User: The target is a ubiquitin-like domain-containing protein from Eubacteriales.

Target sequence: MILVDVYIPAVDQTYDFRLEESCCPDVITGEICEMAEQKEQMIPGKKEQLLLFDASTGRMLLRDRTLTENGVADGHLLIMV

Starting nanobody, numbered sequentially along the chain: QVQLVESGGGVVQTGDSLMLSCTVSGHTSSILVMGWFRQTPRKQREFVAAIFRPTGGTIYGNSVKGRFTVSRDNAKNMVYLRMNSLKPEDTAVYFCAVVLQFGEDLRLPEDYDYWGQGTQVTVSS

In silico complex, binder last:
């Protein structure tokens, strides 16, 4: 399990996640979109086009690799755009 | 359209401190990252430091970690680089740059959209 924070500039909100190291980025973007729909918030763009950038490593996450393969570690801050 | 102007460069001695400033103007609301690079005549631009405008998070190049600090003042649209414990190896032209759309890696100069003209820092032994 790793803990990450995800900041979404478009709505100025941060979500906390506890995830398995083997998860892929699409788990995070999918869950954020589901939570936003429950709150009737609009996140700009299509769900499948959302990207995650790791502010701790300075690198974009590759969607076909796990979080740990992307270098994501406990306490990292991700930015969804 | 964003314009960047660096200032604060000069000649200092080994072990000294120096602070660089970068004034950012234009359409600044879209800026995601404000960064510093440096260049010597024989090398490509080297990543020094960056700060995320919305969160204040920072990333440092390995050669400057622990000695340099990047900071910002969003009200003044400025980014700063405080350089401590300067060495002759830190002699370079220092550039301010900004990211409006994320690329693959913040350390790559090609991922930055706008650049300043640079300011010379010379560290004497």
């Amino acid at each position: 399990m790793i803990l990450v924070d995800v900041y979404i500039p478009a709505v100025d909100q941060t979500y906390d996640f506890r995830l398995e190291e083997s998860c892929c980025p699409d788990v995070i973007t999918g869950e954020i979109c589901e939570m936003a729909e429950q709150k009737e918030q609009m996140i700009p763009g299509k769900k499948e086009q959302l990207l995650l950038f790791d502010a701790s490593t300075g690198r974009m996450l590759l969607r076909d690799r796990t979080l740990t393969e992307n270098g994501v570690a406990d306490g990292h801050l991700l930015i969804m755009v | 359209q964003v314009q960047l102007v660096e200032s604060g460069g000069g000649v200092v001695q080994t072990g000294d401190s120096l602070m660089l400033s970068c004034t950012v103007s234009g359409h600044t609301s879209s800026i995601l990252v404000m960064g510093w690079f440096r260049q010597t005549p024989r090398k490509q631009r080297e990543f020094v430091a960056a700060i995320f405008r919305p969160t204040g998070g920072t990333i440092y190049g390995n050669s400057v970690k622990g000695r340099f600090t990047v900071s910002r003042d969003n009200a003044k649209n400025m980014v700063y680089l405080r350089m401590n414990s300067l060495k002759p190896e830190d002699t370079a032209v220092y550039f301010c740059a900004v990211v409006l759309q994320f690329g693959e890696d913040l350390r790559l100069p090609e991922d930055y959209d706008y650049w300043g003209q640079g300011t010379q820092v010379t560290v004497s032994s």

All structures and outcomes here come from computational prediction, with no experimental confirmation.

What does I59L do?

Model: It comes out ahead in the prediction. In the binder's CDR2, isoleucine only grazes the target's A55 through G58, whereas leucine settles against the target's T57. Branching farther from the backbone may suit that loop better. This mutant becomes the best design so far.

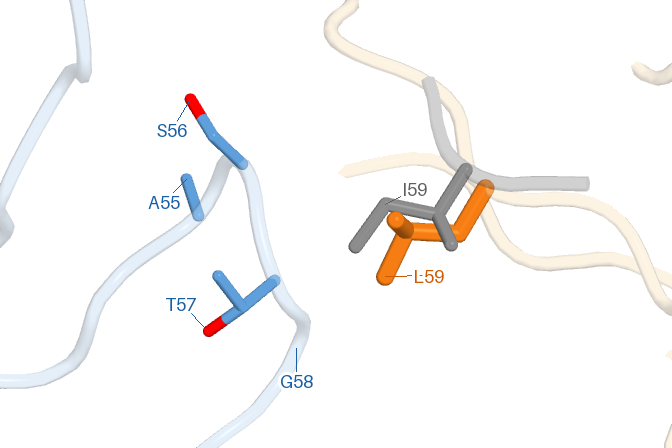
I59L beside target A55, S56, T57 and G58, with the old side chain gray, the new one orange and the target's residues blue. Only one of the repeated predictions is pictured each time, with dashes for its possible hydrogen bonds; only those that persist from model to model count as bonds in the text.

User: And L59Y/F102W/E104D/L106T?

Model: This mutant falls far behind, with no reliable binding mode predicted. In CDR3, the binder's F102 lay against the target's F53, I79 and V81, E104 made a backbone hydrogen bond to target M60, and L106 touched target F53 and G58. Resizing the hydrophobic side chains may spoil the fit, but no single change can be blamed.

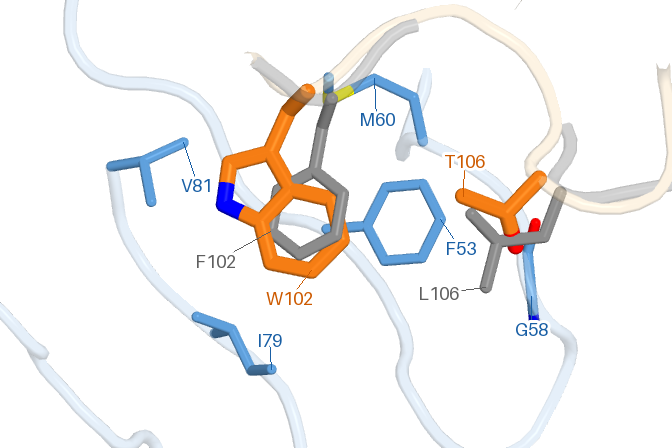
F102W and L106T, laid onto the earlier pose, with target F53, G58, M60, I79 and V81.

User: What about L59H?

Model: It is predicted to be very harmful. Leucine rested on the target's T57, and with histidine the complex has no dependable placement. A flat, polar ring is probably a poor substitute for an aliphatic side chain here.

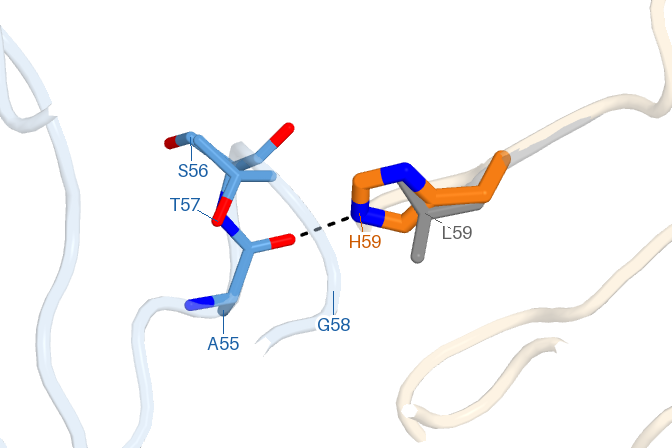
L59H near target A55, S56, T57 and G58.

User: And L59P?

Model: Proline also comes out far behind, leaving the docking uncertain. It lacks leucine's reach toward the target's T57 and constrains the binder's backbone, either of which could matter. The binder keeps L59.

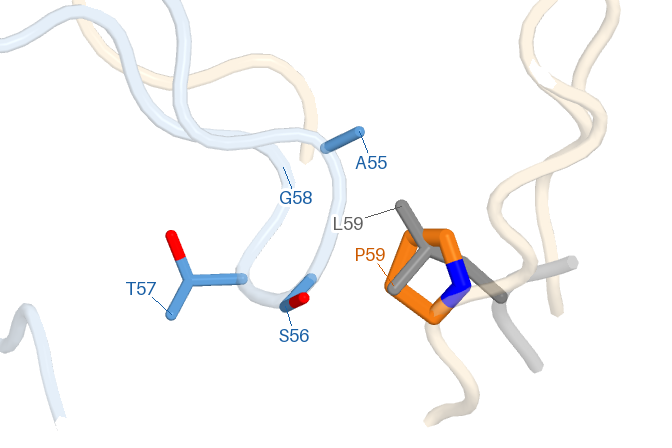
L59P near target A55, S56, T57 and G58.

User: How does F52L/G103F/D105E/R107Q fare?

Model: It lands far behind, without a trustworthy predicted complex. The binder's F52, in CDR2, covered the target's F53, A55 and I79, while G103 skimmed target F53 and M60. Binder D105 formed a salt bridge with target R59, and R107 hydrogen-bonded to the backbone of target T57. Both packing and polar contacts are at stake, and their effects cannot be separated.

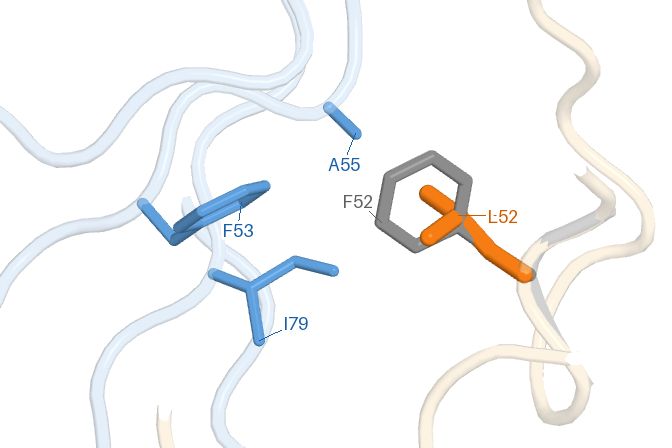
F52L, laid onto the earlier pose, with target F53, A55 and I79.

User: What happens with F102A?

Model: The prediction finds it very harmful and settles on no convincing pose. Phenylalanine covered the target's F53, I79 and V81, a hydrophobic patch on its strands. Alanine's methyl group is probably too small to bury that surface.

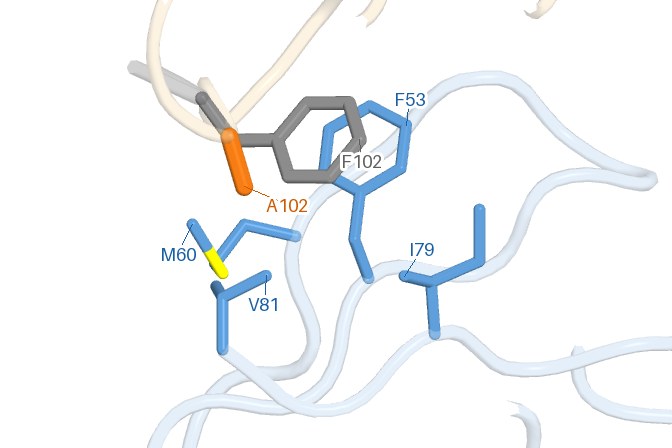
F102A, laid onto the earlier pose, with target F53, M60, I79 and V81.

User: What about G57Q?

Model: That change is predicted to be helpful and is carried forward. This CDR2 glycine had no consistent contact, whereas glutamine reaches the target's A55. The binder's T55 also gains contact with target Y7, although the salt bridge from binder D105 to target R59 disappears. The added packing seems to outweigh that loss.

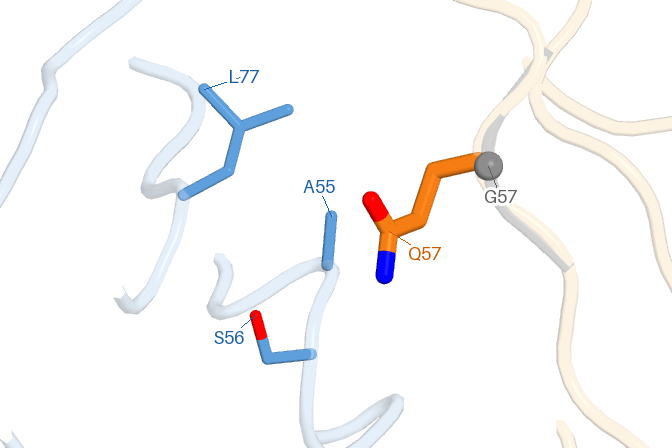
G57Q with target A55, S56 and L77.

User: And L106K?

Model: Lysine puts the design far behind, with no credible pose predicted. The binder's leucine lay against the target's F53 and G58 and made a backbone hydrogen bond to G58. Lysine could make the same bond, so the likelier problem is a charged, flexible side chain on a nonpolar surface.

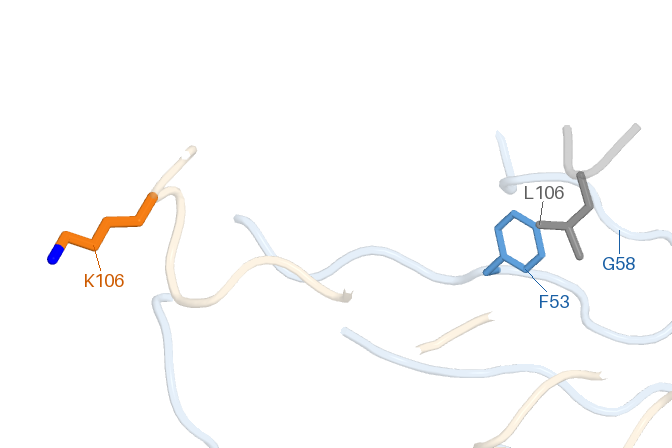
L106K, laid onto the earlier pose, with target F53 and G58.

User: What does F52Y/T55N/G103S/L106R do?

Model: Together they are predicted to be very harmful, and the binder's placement becomes unreliable. Binder F52 and L106 both touched the target's F53, and T55 lay against target Y7 and L77. Each change adds polarity near hydrophobic surface. Arginine at 106 may repeat lysine's problem, though this mutant does not isolate it.

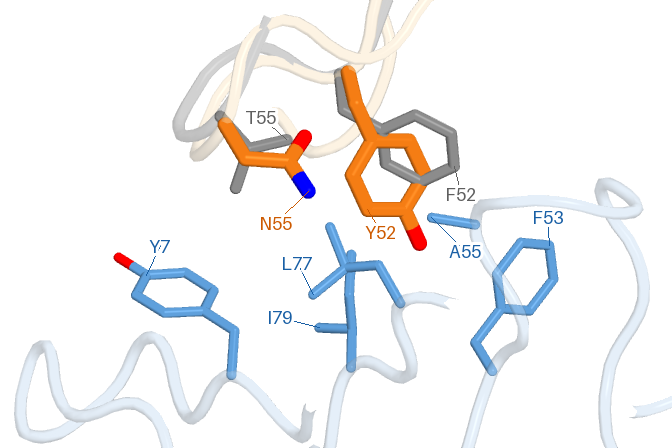
F52Y and T55N, laid onto the earlier pose, with target Y7, F53, A55, L77 and I79.

User: And T55F/L59S/G103N/L106N?

Model: This set trails far behind in the prediction and yields no clear binding mode. Polar residues replace the binder leucines that met the target's T57, F53 and G58, and a large ring replaces the threonine beside target Y7 and L77. Lost packing and crowding are both plausible.

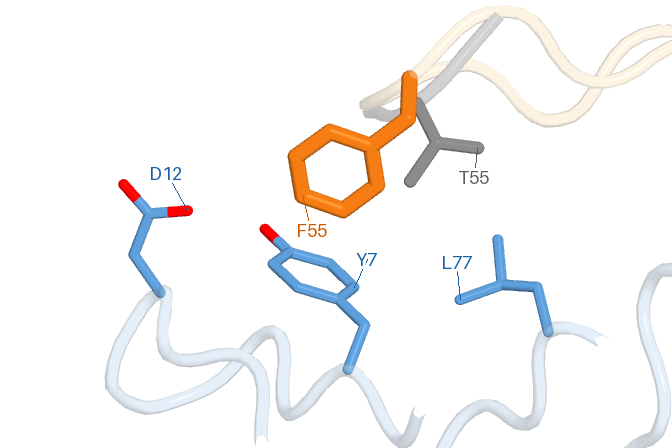
T55F, laid onto the earlier pose, with target Y7, D12 and L77.

User: How about L59T/F102I/G103R/R107K?

Model: It comes out far behind, and its predicted docking cannot be trusted. Threonine and isoleucine are shorter than the binder residues that reached the target's T57 and its F53 patch. Lysine might not reproduce arginine's hydrogen bond to the backbone of target T57. Which change matters remains unresolved.

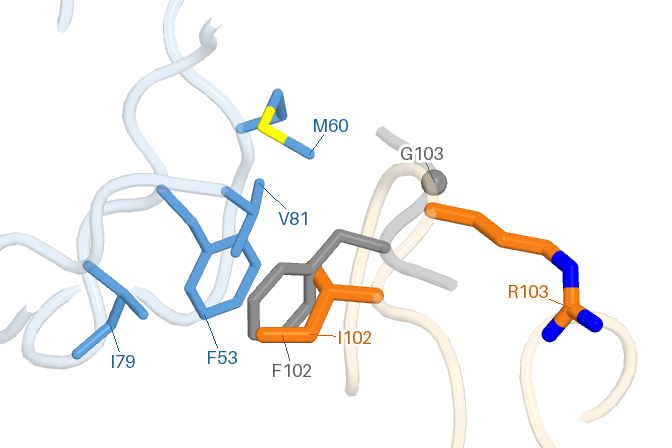
F102I and G103R with target F53, M60, I79 and V81.

User: What does T55V do?

Model: It is predicted to be harmless, with about the same result. Valine has threonine's shape and touches the same target residues, Y7 and L77, so the hydroxyl appears dispensable. The best design so far keeps threonine.

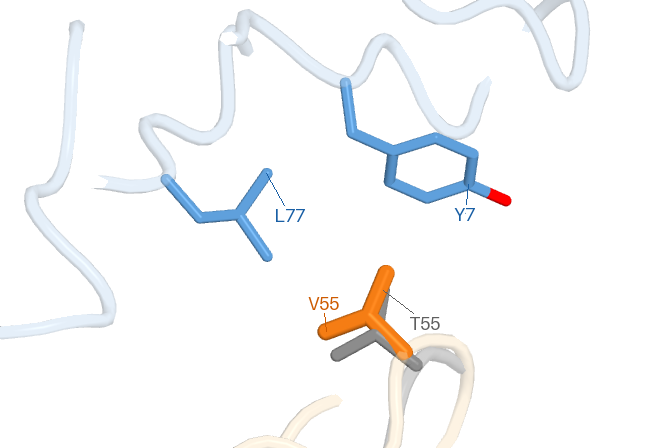
T55V with target Y7 and L77.

User: And P54Y?

Model: The prediction places it far behind. The binder's proline sits against the target's Y7, while tyrosine hardly reaches it despite being larger. Proline's compact ring probably provides a close fit and may also hold CDR2 in shape.

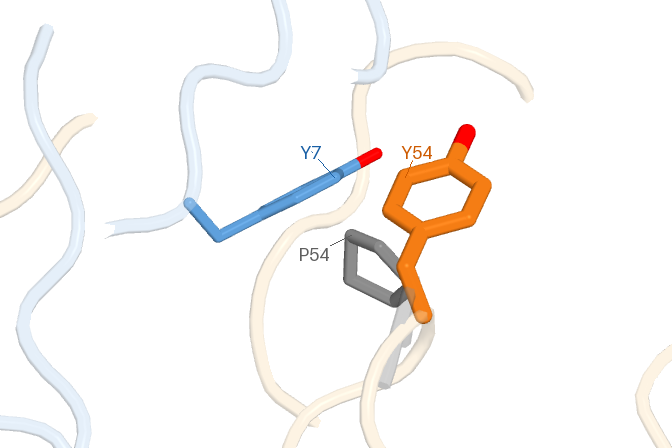
P54Y with target Y7.

User: What about F102W on its own?

Model: It is predicted to be harmful. Tryptophan still covers the target's F53, I79 and V81, but the binder's R107 loses its hydrogen bond to the backbone of target T57. The larger ring may nudge CDR3 out of position.

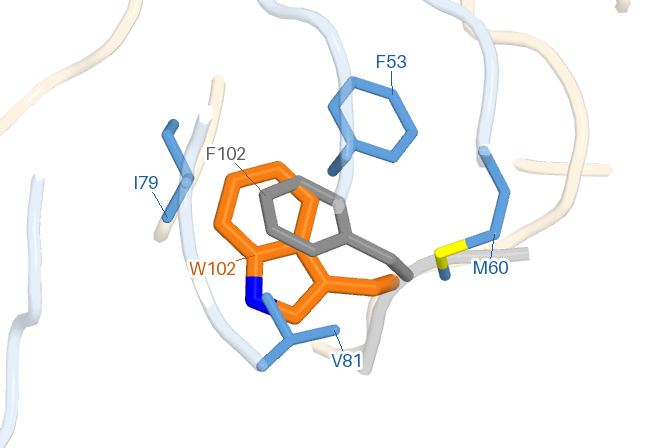
F102W with target F53, M60, I79 and V81.

User: How does S29L/T55V/F102L/G103R fare?

Model: It comes out ahead in the prediction and becomes the best design so far. The binder's position 29, in CDR1, makes no lasting contact before or after. V55 retains the target's Y7 and L77, L102 keeps target F53 and I79 but loses V81, and R103 only brushes target F53 and M60, as glycine did. These contacts do not explain the gain. T55V alone was neutral, and none of the other changes is isolated.

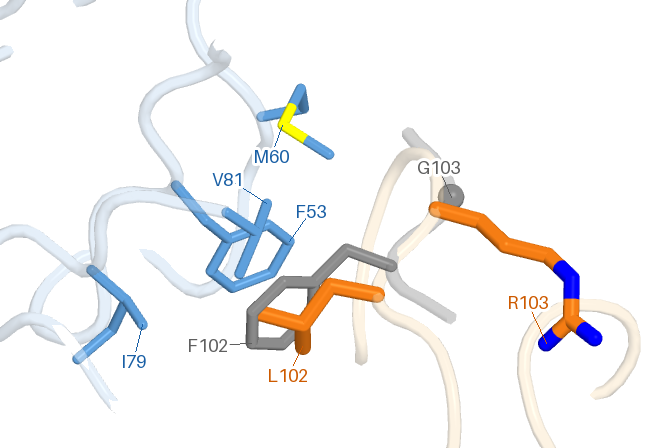
F102L and G103R with target F53, M60, I79 and V81.

User: What happens with D105L?

Model: It is predicted to be very harmful. Leucine still lies against the target's R59, but the binder's R107 loses its hydrogen bond to the backbone of target T57. Even without the earlier salt bridge, aspartate's negative charge may help by balancing those nearby arginines.

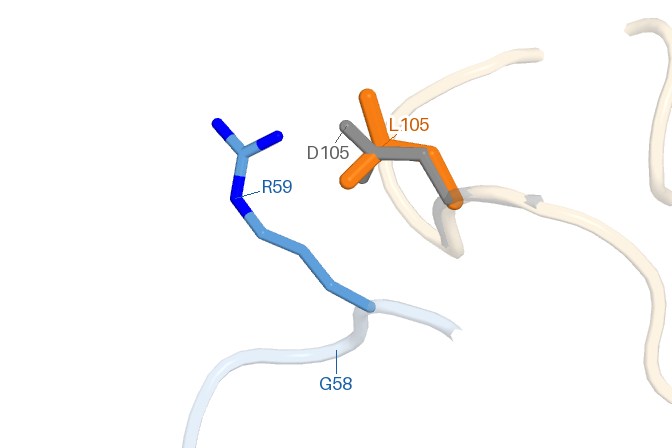
D105L with target G58 and R59.

User: And L102A?

Model: This mutant ends up far behind in the prediction. Leucine reached the target's F53 and I79, and alanine keeps only F53. As with F102A, the side chain seems too short to cover the patch.

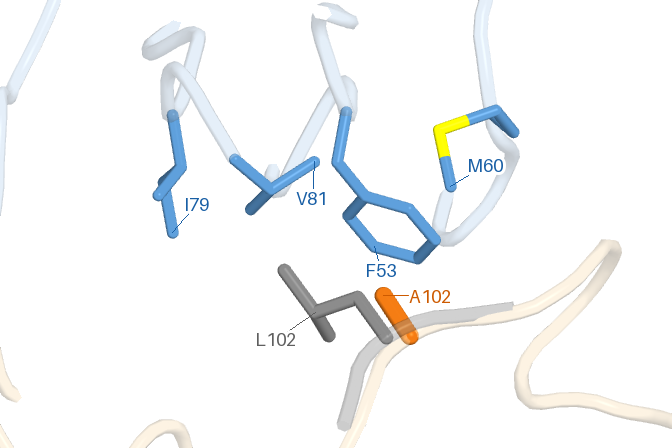
L102A with target F53, M60, I79 and V81.

User: Which design is best overall, and what does this target want from a binder?

Model: The best carries S29L/T55V/G57Q/I59L/F102L/G103R. It comes out far ahead of the start, with a confidently predicted interface.

Its sequence is: QVQLVESGGGVVQTGDSLMLSCTVSGHTLSILVMGWFRQTPRKQREFVAAIFRPVGQTLYGNSVKGRFTVSRDNAKNMVYLRMNSLKPEDTAVYFCAVVLQLREDLRLPEDYDYWGQGTQVTVSS

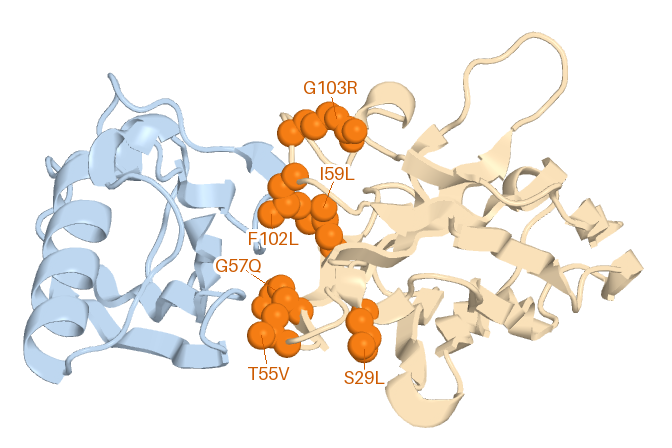
The final complex, with the target pale blue, the binder pale orange and side chains that differ from the start as orange spheres.

The predictions favor hydrophobic cover around the target's F53 and I79, supplied by the binder's F52, L102 and L106. Binder position 102 suits leucine or phenylalanine, with alanine apparently too small and tryptophan too large. Position 106 favors leucine over lysine. F52 was changed only in combinations, so its importance is less certain.

Around that core, they favor proline at binder position 54 against target Y7, valine or threonine at 55 against target Y7 and L77, glutamine at 57 against target A55 and L77, and leucine at 59 against target T57. The binder's unchanged L32 also meets target P9.

On the polar side, the modelled interface keeps backbone hydrogen bonds from binder E104 and L106 to target M60 and G58, the bond from binder R107 to the backbone of target T57, and binder D105 beside target R59. The predictions argue against removing that aspartate's charge, putting charge on the hydrophobic patch, or placing tyrosine at binder position 54 or histidine or proline at 59.